Fitting a minibinder to a Bacillaceae minor capsid protein

An exposed strand edge needs backbone hydrogen bonds, while oily side chains scattered among charges need cover that still suits their polar neighbours. This site on a minor capsid protein from Bacillaceae posed both problems to a 63-residue minibinder.

Target sequence: MFRVKVDLGDIQGKVSKAVGFGQFALDEQVLKDSNFYIPKNEGTLEESGVIHSQPLRGKGEVVWNTPYARRLYYNPQYDFSKDKNPEARGLWFEHAKSQHLKEWLEVADDATKKGL

Starting binder: MAEALGLSEEEFEEAVRRYDAAFERAEREARERGELIPNVVSILTGLLLKFVEEILEEKRRRA

The two are predicted to dock like this:
């Protein structure tokens, strides 16, 4: 996955204040659900998502950053160890999206309505 | 699930299509500008809400 700079600023700026809590809840849930499917040998990749996404919560971006994050993400055919995580795979965000997208949007909607 | 947001299944799938297209366009543009950052996986969760809100607003205008 790439770092996309141009559209993120405009998209973030067009989200209403009323959905600010919704975006925060969405970003957190996406990180958690994606990390459920992430390779977890030493936990470094999972932890990089927590560390680098922390300052981005509510801003519409979730990030993983290690010397090998892109290689593992874009090569789902690799034989990922299941010792620490039986769900480990590449494309961990896309898989989480295929399983949880409706739930993510419900979480965001609920937080928007409650976070006022 | 889509019903909790006030979207039909077809409206929900349209939001997903808009998200996928916008993300691929942004990825292509970053590659053309040489702005791909090695070792970073970045997910544009803001686009998900943007397109859901757009479709809800379009739906409101028709009511």
């Amino acid at each position: 996955m790439f770092r996309v700079k141009v559209d993120l600023g405009d998209i973030q700026g067009k989200v209403s204040k009323a959905v600010g809590f919704g975006q925060f809840a969405l970003d957190e849930q996406v990180l958690k659900d994606s990390n459920f499917y992430i390779p977890k040998n030493e936990g470094t990749l999972e932890e990089s998502g927590v560390i680098h996404s922390q300052p981005l919560r509510g801003k519409g971006e979730v990030v993983w950053n290690t010397p090998y994050a892109r290689r593992l993400y874009y090569n789902p055919q690799y034989d990922f160890s299941k010792d620490k995580n039986p769900e480990a795979r590449g494309l961990w965000f896309e898989h989480a999206k295929s399983q949880h997208l409706k739930e993510w949007l419900e979480v965001a909607d609920d937080a928007t309505k409650k976070g006022l | 699930m889509a019903e909790a947001l006030g979207l039909s299944e077809e409206e929900f799938e349209e939001a997903v299509r808009r998200y996928d297209a916008a993300f691929e366009r942004a990825e292509r543009e970053a590659r053309e500008r040489g702005e791909l950052i090695p070792n970073v996986v970045s997910i544009l969760t803001g686009l998900l809400l943007k397109f859901v809100e757009e479709i809800l607003e379009e739906k409101r205008r028709r009511a």

In the starting model, binder residues 41 to 44 formed a short strand paired with the target's Val62 and Trp64, and a helix on either side reached the target's helices. All structures and changes in binding here came from computation, not experiment. Each mutant was made from and compared with the reference, the best design up to that point. Swapped residues always belong to the binder.

1. Histidine in place of Asp20, methionine in place of Arg31 and tyrosine in place of Leu49 together underperformed in silico, so the reference stayed. Asp20 had formed a salt bridge with target Lys97, Leu49 had rested against target Gln23 and Leu26, and Arg31 had no steady partner. Tyrosine may have been too bulky, but the mutant could not be placed reliably and no swap was isolated.

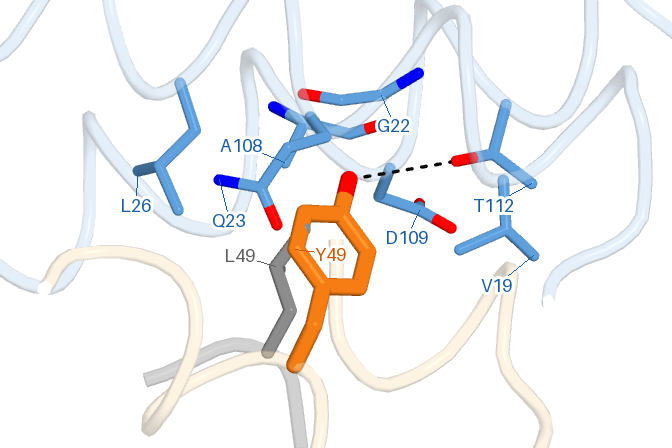
Tyrosine in place of Leu49 near target Gln23 and Leu26, with the old side chain gray, the new one orange and target residues blue. The close-ups each come from a single predicted structure, whose polar contacts are dashed; a bond that most other predictions lack is treated as absent in the text.

2. Asparagine in place of Arg33 was predicted to be neutral and was not kept. Neither side chain made lasting contact with the target, which probably explained why the charge was dispensable.

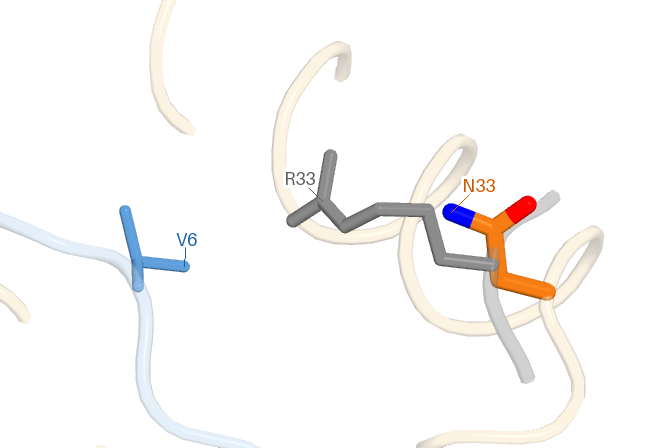
Asparagine in place of Arg33, with target Val6.

3. With lysine in place of Ala2, predicted affinity held level and the reference stood. This loop position engaged the target in neither form, and binder Met1 lost its contact with target Glu106 at no apparent cost.

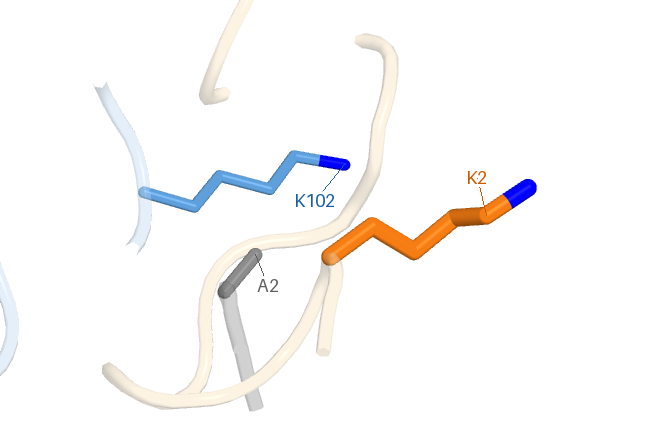
Lysine in place of Ala2, with target Lys102.

4. Proline in place of Arg33, glutamine in place of Glu35 and leucine in place of Ile43 gave a large predicted loss and were discarded. Glu35 had touched target Lys5, while Ile43 had paired its backbone with target Val62 and packed against target Phe93. No dependable complex emerged. Proline could have disrupted the first helix, or leucine could have suited the strand less than β-branched isoleucine did.

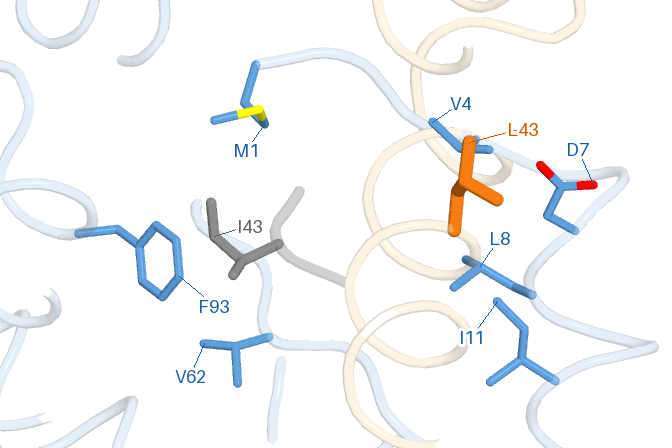
Leucine in place of Ile43, overlaid on the earlier design's pose, with target Val62 and Phe93.

5. Arginine in place of Ser42 outperformed the reference in silico and replaced it. Serine had hydrogen-bonded to target Glu61, whereas arginine lay against both Glu61 and Val63 of the target strand. Its longer chain probably covered more surface, and the opposite charges may have helped, although no salt bridge was seen.

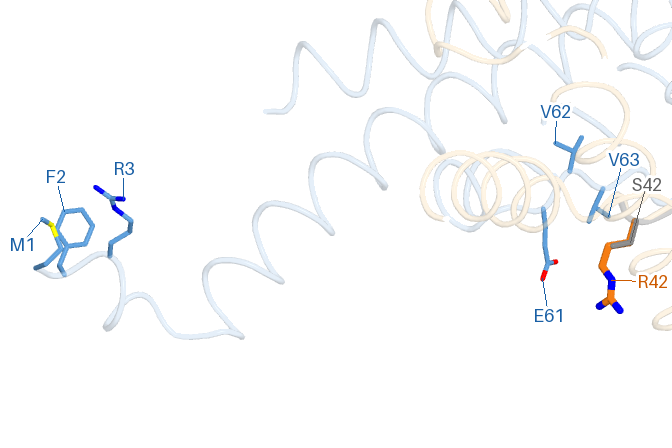
Arginine in place of Ser42, with target Glu61 and Val63.

6. Tyrosine in place of Leu36, with histidine in place of Thr45, scored far below the reference and was dropped. Leu36 had only grazed target Arg70. Thr45 had hydrogen-bonded to target Asp27 and the backbone of target Gly60 and Glu61, and packed against target Val30. An imidazole ring would struggle to reproduce that compact network, making histidine the likelier cause, though the mutant gave no trustworthy pose to check.

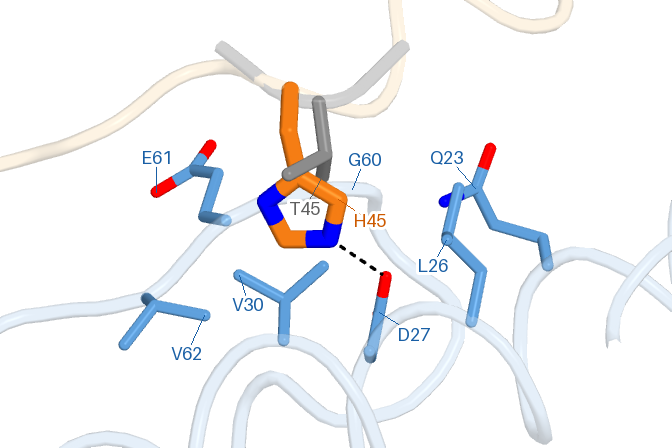
Histidine in place of Thr45, with target Asp27, Val30, Gly60 and Glu61.

7. Isoleucine in place of Ala4 and glutamate in place of Pro38 left predicted affinity about unchanged, and neither was retained. Both original residues had scarcely reached the target. Ile4 now met target Lys102 and Glu106, and Glu38 made a backbone hydrogen bond with target Arg70. The added loop contacts brought no net benefit, perhaps because losing proline's rigidity offset them.

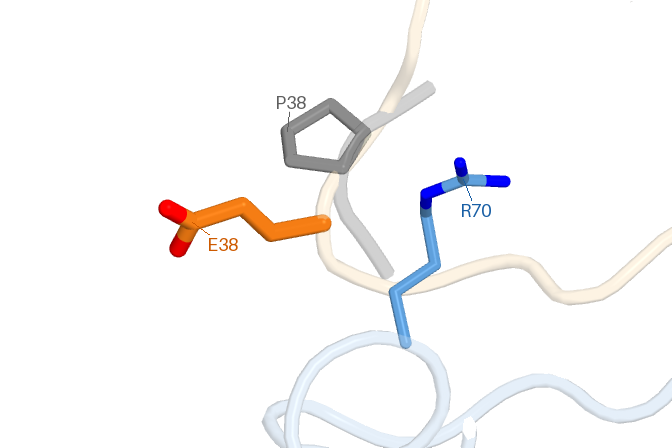
Glutamate in place of Pro38, with target Arg70.

8. Tryptophan in place of Phe12, serine in place of Asp20 and glutamine in place of Leu44 were predicted to be strongly deleterious and were rejected. Phe12 had covered target Leu101, Lys102 and Leu105. Asp20 had bridged to target Lys97 while near the like-charged target Glu94, and Leu44 had brushed target Gly60 and Glu61. With the mutant's placement uncertain, a larger ring, a lost charge and a more polar strand all remained possible causes.

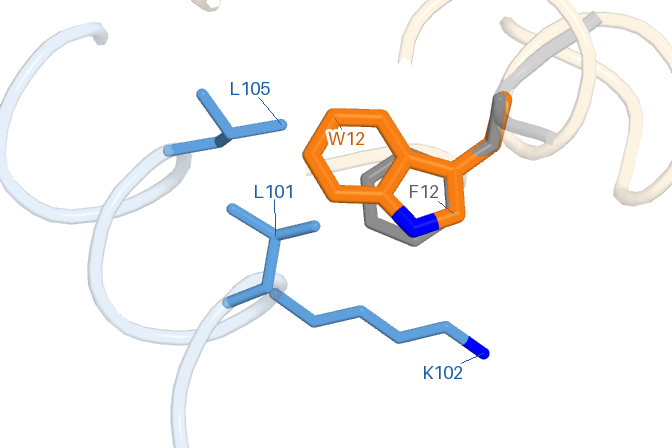
Tryptophan in place of Phe12, overlaid on the earlier design's pose, with target Leu101, Lys102 and Leu105.

9. With lysine in place of Tyr19, methionine in place of Ile37 and arginine in place of Glu53, predicted affinity fell sharply, and the reference remained. Tyr19 had packed against target Phe93, while Ile37 and Glu53 had only skimmed target Arg70 and Val19, respectively. Exchanging an aromatic ring for a positive charge near target Lys97 seemed the most plausible problem, but no reliable pose confirmed it.

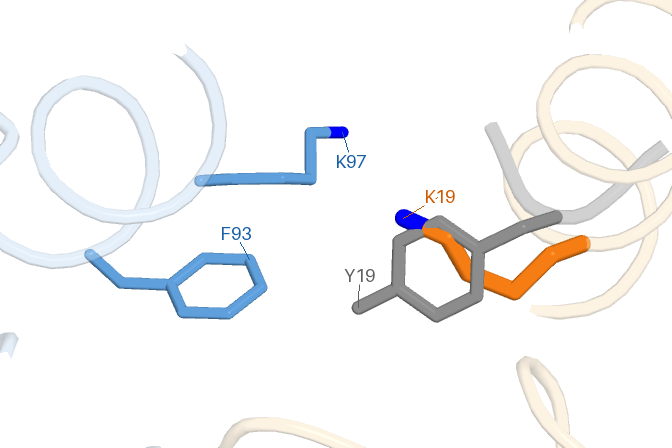
Lysine in place of Tyr19, with target Phe93 and Lys97.

10. Valine in place of Leu5, glutamate in place of Phe12 and tyrosine in place of Asp20 produced a predicted gain, and all were carried forward. Val5 kept target Leu105 and Asp109 and added target Glu106. Glu12 retained only target Leu101 from the phenylalanine's patch. Tyr20 packed against and hydrogen-bonded to target Glu94 and Lys97, replacing the salt bridge and removing a likely repulsion. Elsewhere, binder Asn39 lost its backbone bond to target Thr66, and binder Leu49 left target Leu26. The gain could only be credited to the set.

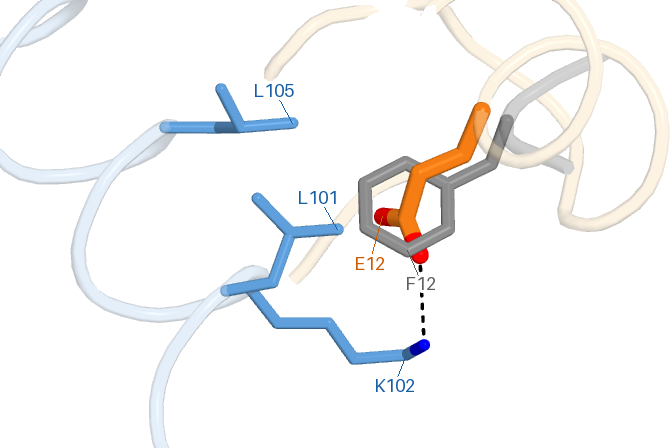
Glutamate in place of Phe12, with target Leu101, Lys102 and Leu105.

11. Proline in place of Val41 underperformed badly in silico and was discarded. Valine had shared backbone hydrogen bonding with target Trp64 and nestled among target Trp64, Ala69, Arg70 and Tyr73. Proline lacks an amide hydrogen and fits poorly within a paired strand, so it probably broke this pairing. No convincing bound arrangement was found.

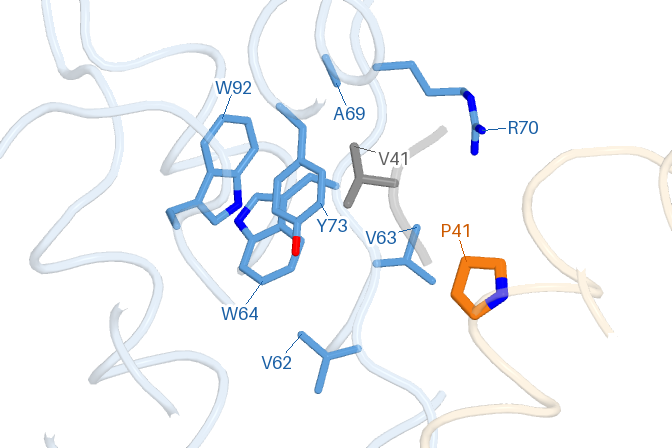
Proline in place of Val41, overlaid on the earlier design's pose, with target Trp64, Ala69, Arg70 and Tyr73.

12. Glutamine in place of Ile37 scored above the reference and took over that role. Both side chains only grazed target Arg70, so the local contacts did not explain the result. The effect may have been indirect: binder Asn39 and Leu49 regained target Thr66 and Leu26, and binder Glu12 reached target Lys102, although binder Thr45 lost a backbone hydrogen bond to target Gln23.

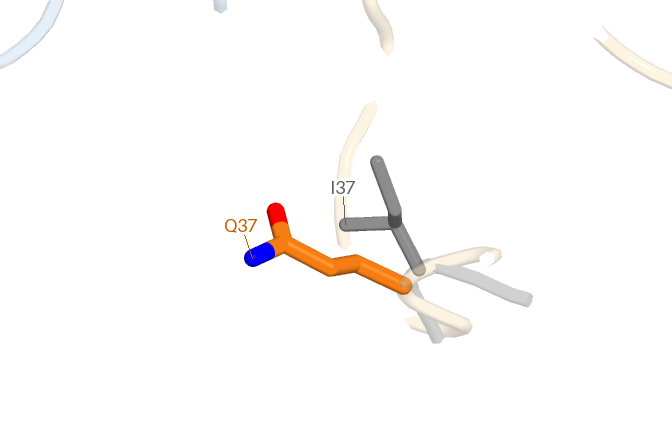
Glutamine in place of Ile37, with no target residue close enough to be drawn.

13. Alanine in place of Glu12 brought a predicted loss, so glutamate stayed. In the current reference it had packed against target Lys102 and formed a salt bridge with it, whereas alanine hardly reached target Leu101. Binder Tyr20 also lost its hydrogen bond to target Lys97, though binder Val16 gained contact there. A methyl group probably offered too little reach, and no charge to compensate.

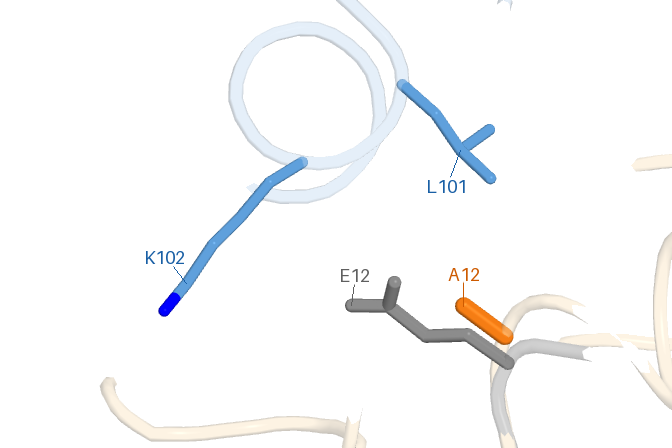
Alanine in place of Glu12, with target Leu101 and Lys102.

14. Aspartate in place of Tyr20 and lysine in place of Gln37 scored level with the reference and were not adopted. Aspartate gave up tyrosine's packing and hydrogen bonds, restoring both the salt bridge to target Lys97 and the like-charge approach to target Glu94. Lysine, like glutamine, only brushed target Arg70. Unless the swaps cancelled, position 20 had two comparable ways to meet this charged pair.

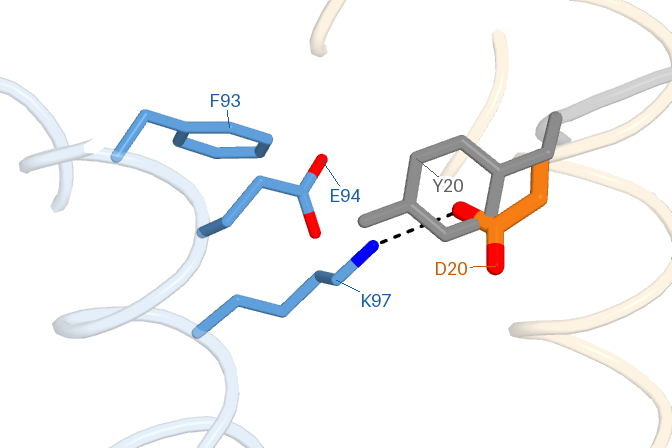
Aspartate in place of Tyr20, with target Phe93, Glu94 and Lys97.

15. Alanine in place of Leu44 was predicted to be deleterious, and leucine was retained. Leucine had by now settled against target Glu61, while alanine made only slight contact with target Gly60. Binder Tyr20 again lost its bond to target Lys97. The smaller side chain probably left the end of the strand less well supported.

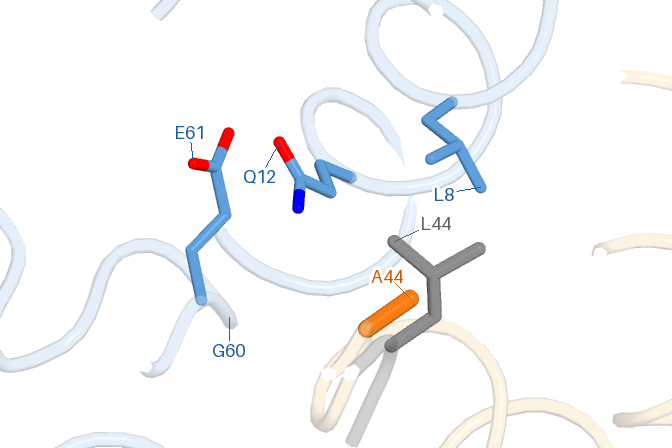
Alanine in place of Leu44, with target Leu8, Gly60 and Glu61.

16. Aspartate in place of Asn39 yielded neither a predicted gain nor a loss, and the reference stood. Packing against target Thr66 disappeared, but the backbone bond to it survived, as did contact with target Pro67. Both side chains have much the same shape, which apparently mattered more here than charge.

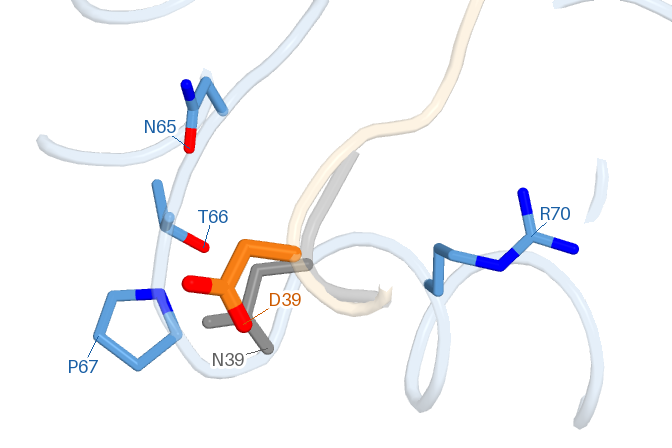
Aspartate in place of Asn39, with target Thr66 and Pro67.

17. Threonine in place of Val40 was also predicted to be neutral and was set aside. It lost valine's packing against target Asn65 but preserved the backbone hydrogen bond to target Arg70. A similarly branched polar residue seemed sufficient in this loop.

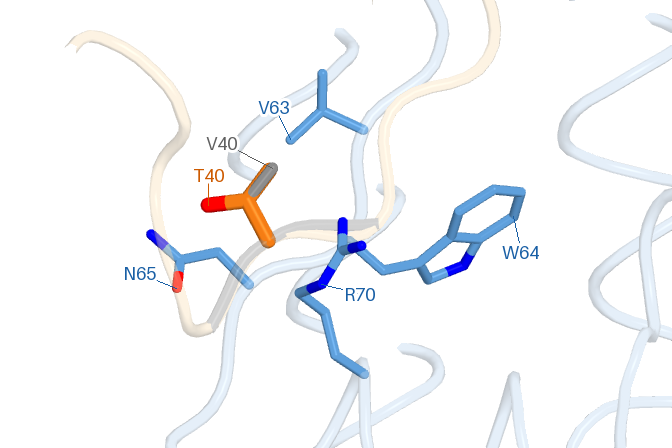
Threonine in place of Val40, with target Asn65 and Arg70.

18. With glutamine in place of Phe23 and isoleucine in place of Val41, predicted affinity rose, and the mutant became the reference. Position 23 had no steady target contact either way. Ile41 preserved all of valine's contacts and extended to target Tyr74, suggesting that the aromatic pocket had room for another carbon. Nearby, binder Gln37 gained a hydrogen bond to target Asn65 and binder Arg31 met target Arg70, while binder Asn39 released target Thr66. Isoleucine offered the more direct explanation but was not tested alone.

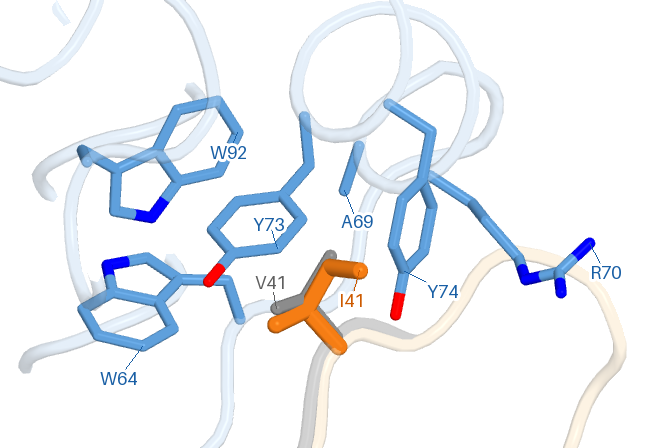
Isoleucine in place of Val41, with target Trp64, Tyr73 and Tyr74.

19. Aspartate in place of Glu27, valine in place of Pro38 and tyrosine in place of Leu48 scored far below the reference and were dropped. Glu27 and Pro38 had lain at the fringe near target Arg70, while Leu48 had packed against target Leu101. Tyrosine may have crowded that leucine pair, but without a credible pose, effects on the binder's helix or loop could not be excluded.

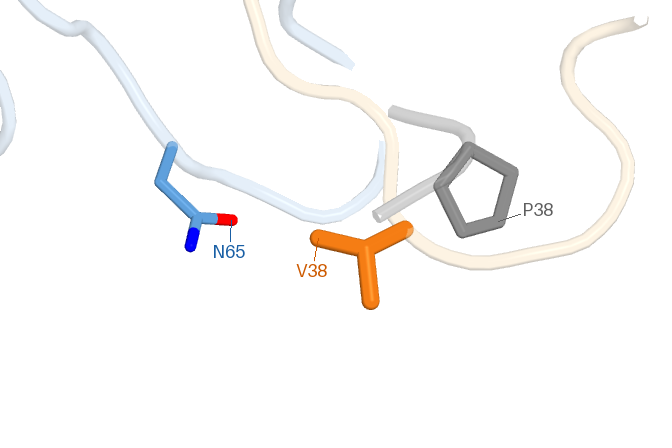
Valine in place of Pro38, with target Asn65.

The best design overall was mutant 18, which far outperformed the start in silico and had a confidently modelled interface. It carried Val5, Glu12, Tyr20, Gln23, Gln37, Ile41 and Arg42.

Final binder: MAEAVGLSEEEEEEAVRRYYAAQERAEREARERGELQPNVIRILTGLLLKFVEEILEEKRRRA

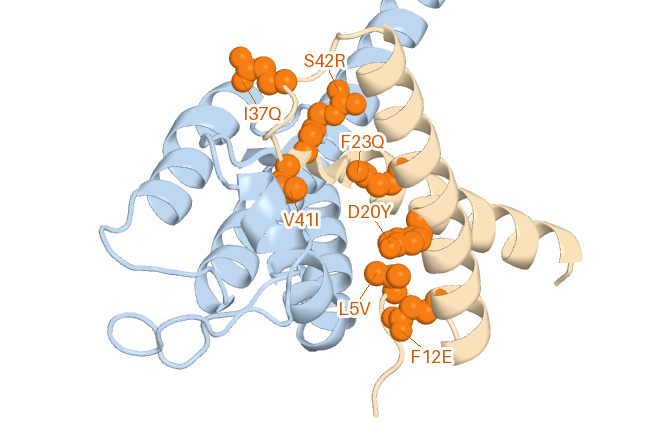
The final complex, with the target pale blue, the binder pale orange and side chains that differ from the start as orange spheres.

The predictions favored a binder anchored by backbone pairing, from Ile41 to target Trp64, Ile43 to target Val62, and Thr45 and Gly46 to target Gly60. Along that stretch, they favored a branched aliphatic residue at 41 for the aromatic pocket, arginine at 42 across the target strand, and leucine over alanine at 44. Threonine at 45 supplied a compact hydrogen-bonding group for target Asp27.

On the helical side, the favored design covered target Phe93 with Tyr19 and Ile43, target Leu101 with Leu48, target Leu105 with Val5 and Val52, and target Leu26 with Leu49. Glutamate at 12 suited target Lys102, and either tyrosine or aspartate appeared workable at 20. Positions 2, 33, 39 and 40 tolerated the polar swaps tried singly.

The clearest things to avoid, according to the predictions, were proline at 41 and trimming 12 or 44 to alanine. Rings at 45, 48 or 49, tryptophan at 12, lysine at 19 and leucine at 43 were also suspect, though each appeared only alongside other swaps.